# Mutations in a minibinder against a UrcA family protein

The target is a UrcA family protein from the Rhizobium/Agrobacterium group.

Target sequence: MKTMVTIALGVSRLKLKPMMLPVVGFGVAFMAANAQADQLHFNLRLTVHDYARLVASSRACDTPLVPEGLKQSILDVIRMDANLDDEAIAKTMDAAVRKQRRGMPGCSRATIEVARANLNRDLTALKYSVDNQ

Starting binder sequence: MSLSLEEFREEFFEFLKENGFSDKEIEFLRRLLSGEGGYHFQTFYDFVQAGKMTLDEAAENQRSQARFFLED

Predicted structure:
């Protein structure tokens, strides 16, 4: 990410011109809303990555360490935001699992434990981000 | 007895530079650790300090994360 401060909603590179110093309340409110949208997208990507890493690493170890219903629990949080496409994200989650599995040559319990710990924190952050959109 | 989180951060990034991470991967990870995903770095710090994970394993987890963000 190259230039962060712009006047636009949800653009990946922030296509708007930089705002040097917002001198009115509009600038402050805009920056706060933009930061929350960026936070939601980051938390969602973190969640998808750590979900995929947990599932793939558990499969690499031939162990059922993925909590039952985990994917559904994540999608339930995603469905709380009308702007998120839960069906597309579900497909992305499945594809991410396959990609992570292909990149895992063997079993690592450390990978499972870290993915689980990070995913738990990701979900807390994601729920907060969704609740504050 | 143990490194501070900031001391570990500097050692971790030196390790990444020495182990073939691209400049883009390092730039992403620096941004992640100073902001929205800082709790991920805390998790890796805790696991490495506890002896549950090596620096190599932590680096590979972070590479996977950086690639996930950079390759979409």
């Amino acid at each position: 990410m190259k230039t962060m401060v712009t006047i636009a909603l949800g653009v990946s590179r922030l296509k708007l011109k930089p705002m040097m110093l917002p001198v009115v309340g509009f600038g402050v409110a805009f920056m706060a809303a933009n930061a929350q949208a960026d936070q939601l997208h980051f938390n969602l990507r973190l969640t998808v990555h750590d979900y995929a890493r947990l599932v793939a690493s558990s499969r690499a170890c031939d162990t059922p360490l993925v909590p039952e219903g985990l994917k559904q629990s994540i999608l339930d949080v995603i469905r709380m935001d009308a702007n998120l496409d839960d069906e597309a994200i579900a497909k992305t989650m499945d594809a991410a699992v396959r990609k992570q599995r292909r990149g895992m040559p063997g079993c690592s319990r450390a990978t499972i434990e870290v993915a689980r710990a990070n995913l738990n924190r990701d979900l807390t952050a994601l729920k907060y981000s969704v609740d504050n959109q | 007895m143990s490194l501070s989180l900031e001391e570990f951060r500097e050692e971790f990034f030196e390790f990444l530079k020495e182990n073939g991470f691209s400049d883009k991967e390092i730039e992403f990870l620096r941004r992640l650790l100073s902001g929205e995903g800082g709790y991920h770095f805390q998790t890796f710090y805790d696991f490495v300090q506890a002896g549950k994970m090596t620096l190599d394993e932590a680096a590979e987890n972070q590479r996977s994360q950086a690639r996930f963000f950079l390759e979409d």

All structures and binding outcomes here are computed from modelled interfaces, and none is measured.

## Round 1: F47V+D72E

The binder's Phe47, in helix 3, rests against the target's Glu113 and Val114, while its terminal Asp72 forms a salt bridge with the target's Arg45. The F47V+D72E variant's affinity is estimated to be lower than that of the starting design, which is retained.

Val47 reaches only Val114, and Glu72 finds no lasting partner. A new salt bridge from the binder's Lys52 to Glu113 apparently does not compensate, though either mutation could be responsible.

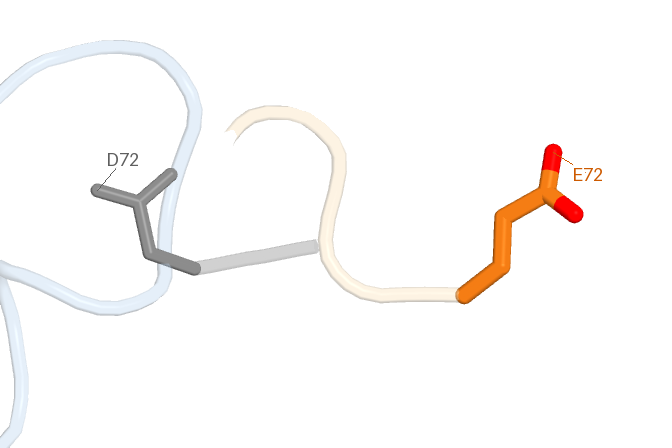
D72E, with the old binder laid onto the new pose and no target residue near enough to draw; close-ups show old side chains in gray, new ones in orange and target residues in blue. The close-ups each come from a single predicted structure, whose polar contacts are dashed; the text counts only contacts that most of the models share.

## Round 2: Y39K

Tyr39, in the binder's helix 3, packs against and hydrogen-bonds with the target's Arg121 and Asp122. Once Y39K is introduced, the predicted interaction weakens, and the mutation is dropped.

Lys39 only grazes Arg121, although the binder's Glu60 gains a salt bridge to the target's Arg53. A positive charge probably makes a poor neighbor for Arg121.

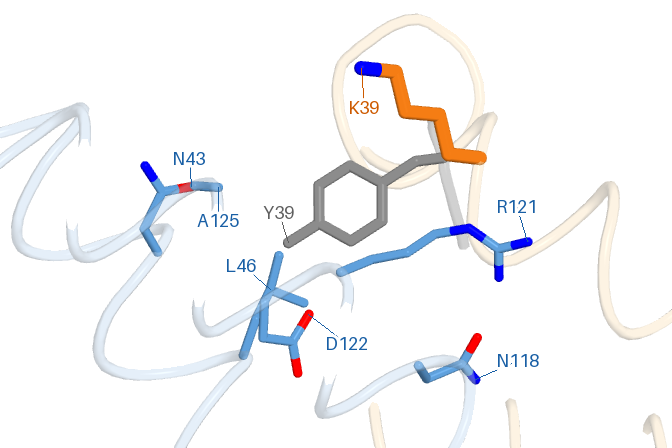
Y39K near the target's Leu46, Arg121 and Asp122.

## Round 3: Q65L

The binder's Gln65, in helix 4, lies against the target's Leu46 and His49, with a backbone hydrogen bond to the latter. Provided Q65L is present, the binder's hold is expected to tighten, and this variant becomes the best design so far.

The pose shifts, and Leu65 keeps the His49 contacts but loses Leu46. The contacts alone do not explain the gain; leucine may be easier to bury than a polar amide, and it suits a helix well.

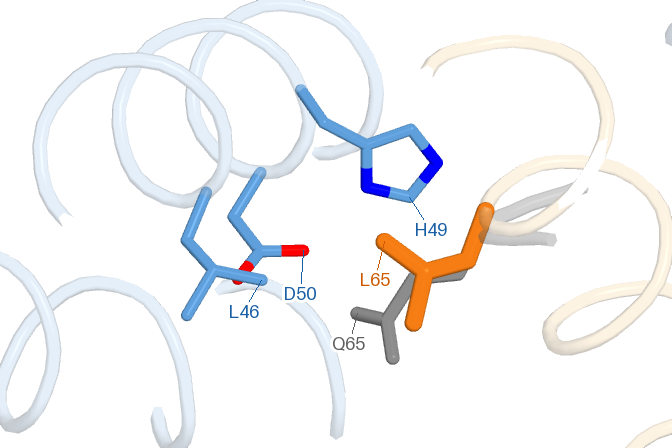
Q65L beside the target's Leu46, His49 and Asp50.

## Round 4: E57P+F69Y

In the binder's helix 4, Glu57 hydrogen-bonds to the target's Ser108, and Phe69 packs against the target's Phe42, Arg45 and Leu46. For E57P+F69Y, the computed binding verdict is strongly unfavorable, and the pair is discarded.

The variant cannot be placed reliably on the target. Proline may distort the helix, or the tyrosine hydroxyl may fit poorly in a largely nonpolar site, but these causes cannot be separated.

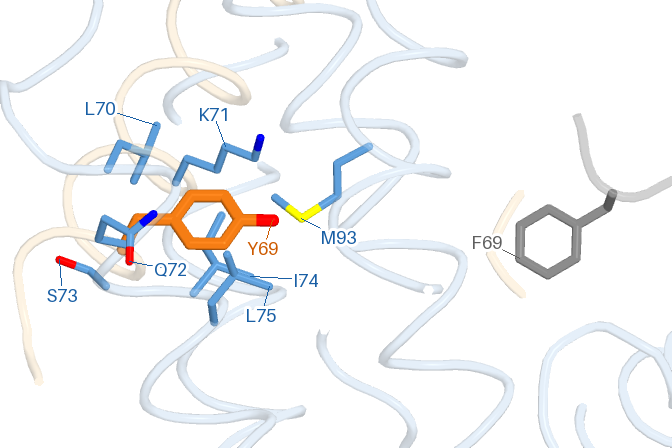
F69Y, with the variant laid onto the earlier design's pose, near the target's Leu70 to Leu75 and Met93.

## Round 5: E36V+E60S

The binder's Glu36, in helix 3, packs against the target's Gln39 and Phe42; its Glu60, in helix 4, now only brushes the target's Arg53 and Gly103. After E36V+E60S, the binder is predicted to show about the same affinity as the best design so far, so neither is kept.

Val36 retains the same partners and Ser60 hydrogen-bonds to Arg53, while the binder's His40 loses contact with the target's Leu46. These small changes may cancel.

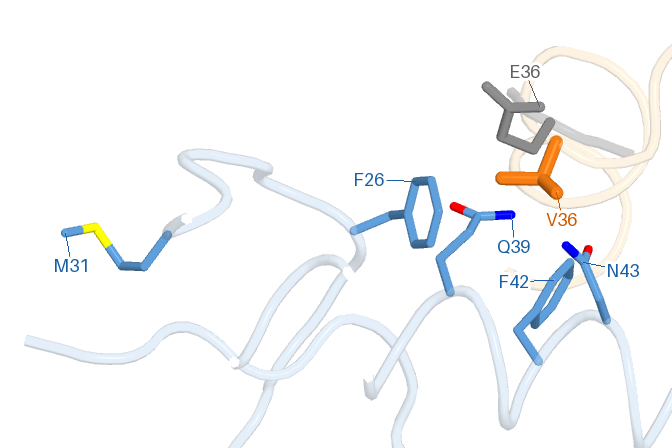
E36V near the target's Gln39, Phe42 and Asn43.

## Round 6: R31M

Arg31, in the binder's helix 2, makes only glancing contact with the target's Val28. Against the best design so far, R31M ranks about equally for predicted binding and is not adopted.

Met31 has no persistent target contact, suggesting that this position lies outside the working interface.

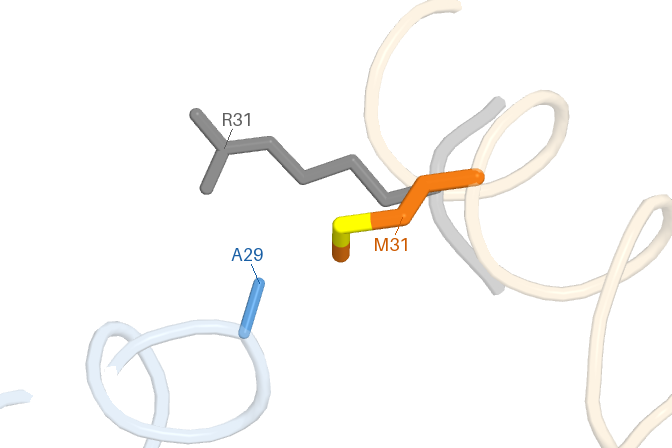
R31M near the target's Ala29.

## Round 7: Y39F+N61Y

The binder's Tyr39 still packs against the target's Arg121 and Asp122, hydrogen-bonding to the aspartate. Its Asn61, in helix 4, touches and hydrogen-bonds to the target's Arg53. The Y39F+N61Y variant's affinity is estimated to exceed that of the best design so far, and both mutations are carried forward.

In a shifted pose, Tyr61 packs among the target's His49, Arg53, Thr111, Val114 and Ala115 and hydrogen-bonds to its Asp50 and Asn118. Phe39 gives up Asp122 but stays against Arg121, adding a backbone hydrogen bond. Tyrosine at 61 seems well suited to its site, offering a ring for packing and a hydroxyl for polar neighbors, although its contribution is not isolated.

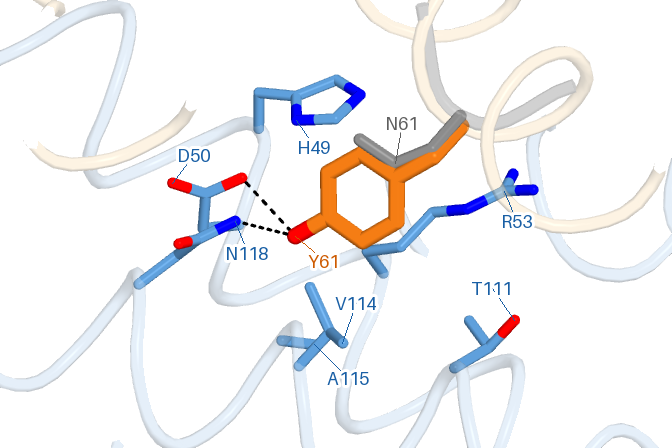
N61Y among the target's His49, Asp50, Arg53, Thr111, Val114, Ala115 and Asn118.

## Round 8: E36D+D72T

The binder's Glu36 now rests against the target's Gln39, and its Asp72 has no stable partner. With E36D+D72T introduced, the modelled interaction persists essentially unaltered, and the pair is set aside.

The shorter Asp36 scarcely reaches Gln39, and Thr72 remains unengaged. Neither original side chain appears to contribute much in this pose.

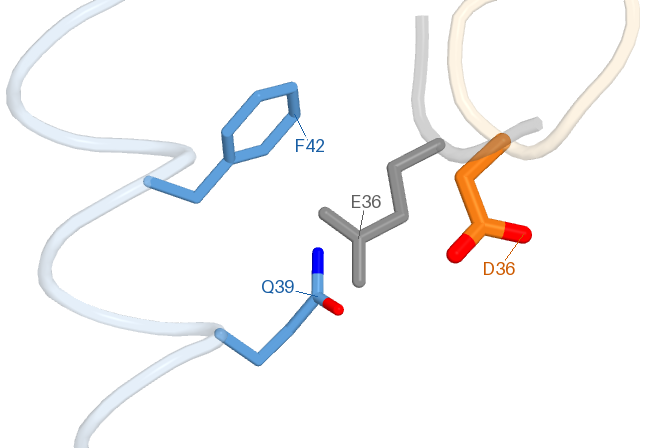
E36D beside the target's Gln39 and Phe42.

## Round 9: E36L+F39E

In the binder's helix 3, Glu36 touches the target's Gln39, while Phe39 meets the target's Arg121 through packing and a backbone hydrogen bond. With E36L+F39E present, the binder's hold is predicted to tighten, giving a new best design so far.

Leu36 packs against the target's Leu46 and Arg121, and Glu39 remains against Arg121. The binder's His40 gains packing and a hydrogen bond with that arginine, though hydrogen bonds from His40 to the target's Asp50 and from the binder's Thr43 to the target's Asn118 disappear. Leucine plausibly covers nonpolar surface, while glutamate may complement the arginine's charge even without a salt bridge. The credit belongs to the pair.

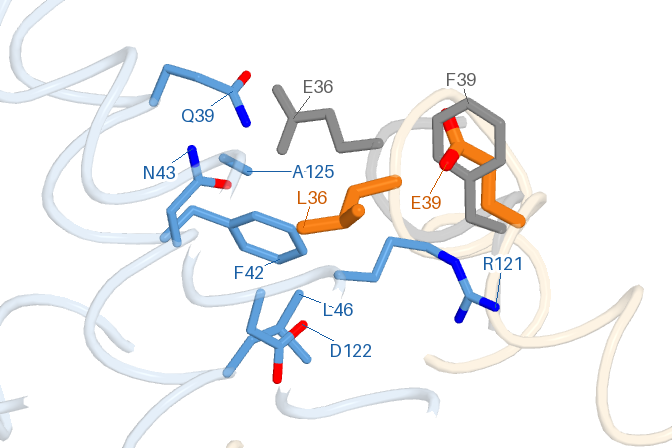
E36L+F39E near the target's Phe42, Leu46, Arg121 and Asp122.

## Round 10: F68L

Phe68, in the binder's helix 4, packs against the target's Arg45, Val48 and His49, and its backbone hydrogen-bonds to Arg45. The predicted verdict on F68L is strongly unfavorable, so phenylalanine stays.

Leu68 keeps the backbone bond but packs only against His49. The binder's Leu36 loses the target's Leu46 and Arg121, and its His40 loses the hydrogen bond to Arg121; new contacts from binder positions 39, 60 and 65 evidently fall short of replacing these. The site seems to need a broad, flat ring more than hydrophobicity alone.

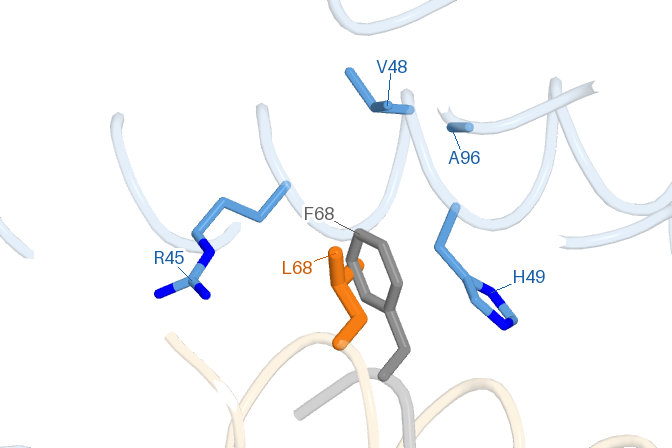
F68L beside the target's Arg45, Val48, His49 and Ala96.

## Round 11: E39D+F68S

The binder's Glu39 lies against the target's Arg121, and its Phe68 against the target's Arg45, Val48 and His49. After E39D+F68S, the binder is expected to lose affinity relative to the best design so far, and both are rejected.

Asp39 still touches Arg121, whereas Ser68 keeps only the backbone bond and His49 packing. The binder's Glu60 pairs with the target's Arg53, but its Leu36 packing and His40 hydrogen bond with Arg121 vanish. The missing ring is a likely cause, although the contacts do not explain why this variant suffers less than F68L.

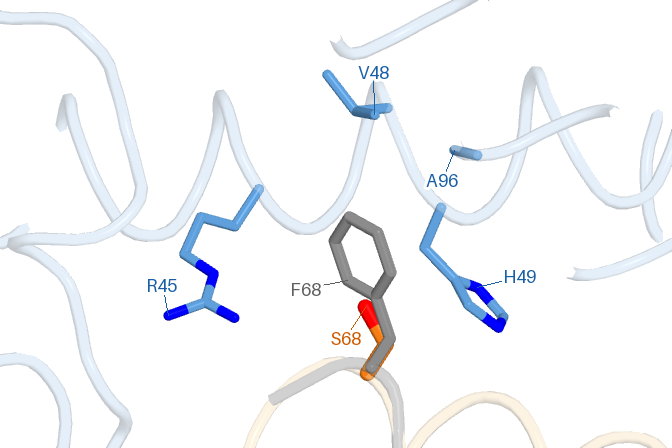
F68S beside the target's Arg45, Val48, His49 and Ala96.

## Round 12: F69M

The binder's Phe69 packs against the target's Phe42, Arg45 and Leu46 and makes a backbone hydrogen bond to the target's Arg13. Compared with the best design so far, F69M ranks lower for computed binding and is not kept.

Met69 has the same packing partners but lacks the Arg13 bond, and the same Leu36 and His40 contacts from the binder to the target's Arg121 are lost. A flexible chain may fill this site less snugly than a rigid ring.

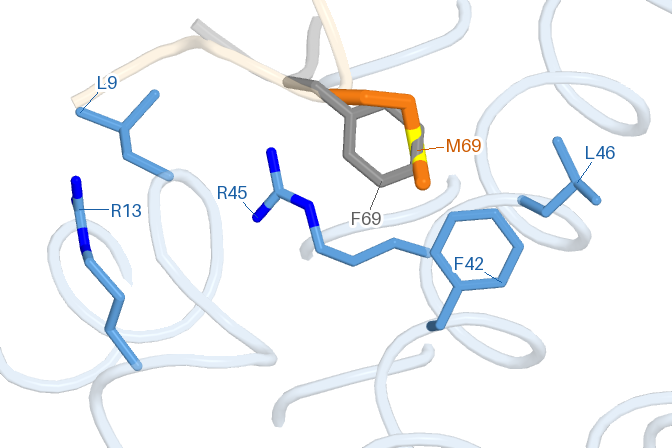
F69M among the target's Arg13, Phe42, Arg45 and Leu46.

## Round 13: K24E+F69M

Lys24, in the binder's helix 2, has no regular target contact, while its Phe69 meets the target's Arg13, Phe42, Arg45 and Leu46. The affinity of K24E+F69M is estimated to be lower than that of the best design so far, which stands.

Glu24 is also unengaged. Met69 preserves the packing, with a backbone bond to Arg45 in place of Arg13, and the same contacts with the target's Arg121 disappear. Since F69M alone gives a similar result, methionine probably accounts for the loss.

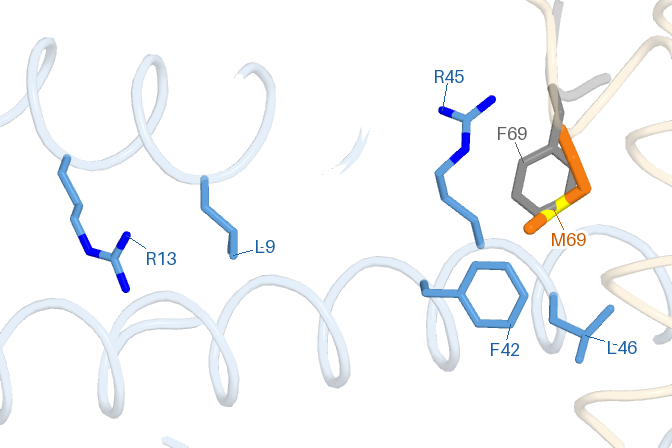
F69M, from the double mutant, among the target's Arg13, Phe42, Arg45 and Leu46.

## Round 14: F68L+F69K

The binder's adjacent Phe68 and Phe69 together cover the target's Phe42, Arg45, Leu46, Val48 and His49. Once F68L+F69K is introduced, the predicted interaction weakens sharply, and the pair is discarded.

Lys69 leaves the site and merely skims the target's Thr92, perhaps repelled by Arg45. Leu68 retains the ring's partners this time, so touching the same residues seems insufficient. The binder's Phe28, Leu32 and His40 gain contacts, but its Leu36 loses the target's Leu46 and Arg121, and His40 again loses its Arg121 bond.

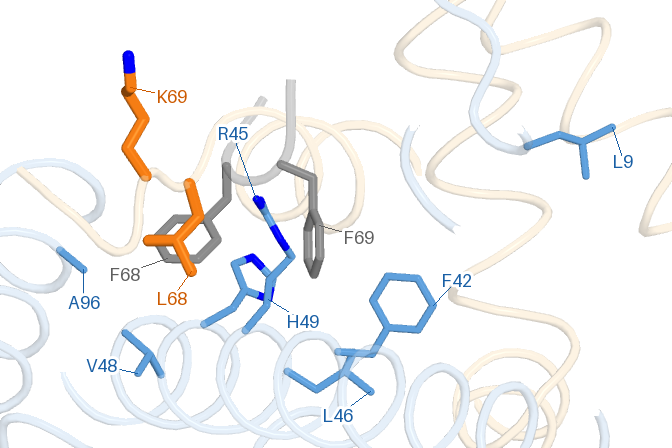
F68L+F69K near the target's Phe42, Arg45, Leu46, Val48 and His49.

## Round 15: F68V+L70Y

The binder's Phe68 rests on the target's Arg45, Val48 and His49, and the backbone of its Leu70, also in helix 4, hydrogen-bonds to the target's Arg13. With F68V+L70Y present, the binder's hold is expected to loosen greatly, and neither is retained.

Val68 keeps its backbone bond to Arg45 but packs only against His49, and Tyr70 makes no sustained contact. The binder's Leu36 trades the target's Leu46 and Arg121 for Phe42. The result fits a need for the ring at 68, though L70Y may contribute.

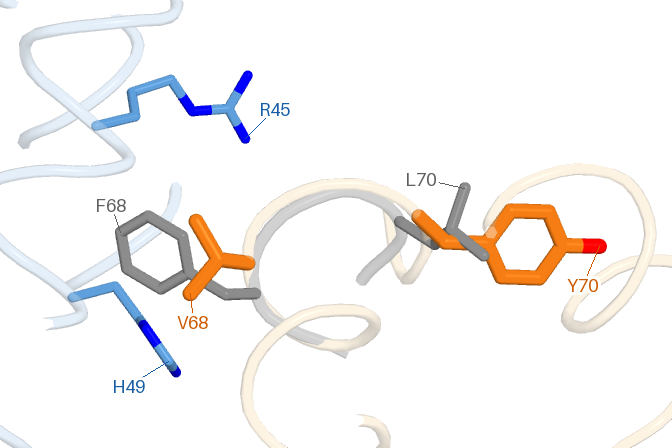
F68V+L70Y, with the old binder laid onto the new pose, near the target's Arg45 and His49.

## Round 16: L32F

Leu32, in the binder's helix 2, packs against the target's Phe42. After L32F, the binder is predicted to roughly match the best design so far in affinity, and leucine is retained.

Phe32 also reaches the target's Leu46, without evident benefit. This position appears to accept either hydrophobic side chain.

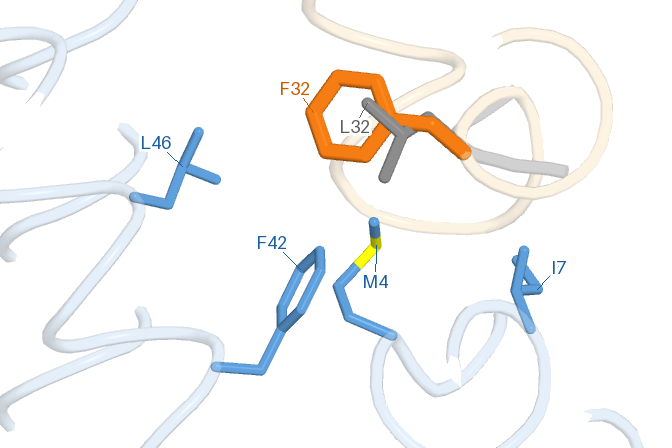
L32F near the target's Met4, Ile7, Phe42 and Leu46.

## The final design

The best design overall comes from round 9 and carries E36L+Y39E+N61Y+Q65L relative to the start. Its predicted binding is far stronger than the starting design's, and its interface is modelled with confidence.

Final binder sequence: MSLSLEEFREEFFEFLKENGFSDKEIEFLRRLLSGLGGEHFQTFYDFVQAGKMTLDEAAEYQRSLARFFLED

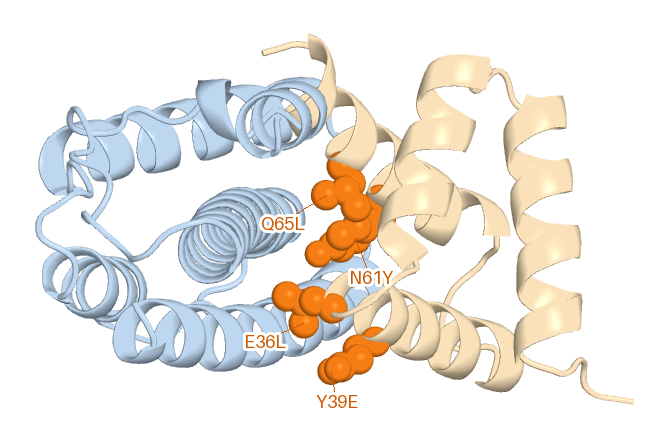
The final complex, with the target in pale blue, the binder in pale orange and side chains that differ from the start as orange spheres.

## What the target wants from a binder

The predictions favor aromatic side chains along the binder's helix 4. Phe68 and Phe69 cover the target's surface from Phe42 to His49, while Tyr61 combines packing around the target's Val114 with hydrogen bonds to its Asp50 and Asn118. Leucine is preferred over glutamine at binder position 65, beside the target's His49.

On the binder's helix 3, the predictions favor Leu36 together with Glu39, which join His40 and Thr43 around the target's Arg121. The binder's Phe44, Phe47 and Met53 supply hydrophobic cover for the target's Val114, though none is tested alone. Binder positions 31 and 32 tolerate the substitutions tried.

The predictions argue against replacing either phenylalanine at binder positions 68 and 69, even with a nonaromatic hydrophobic residue, and against lysine at 39 or 69, both of which face target arginines. E57P+F69Y and F47V+D72E are also best avoided, with the responsible mutation in each pair unresolved.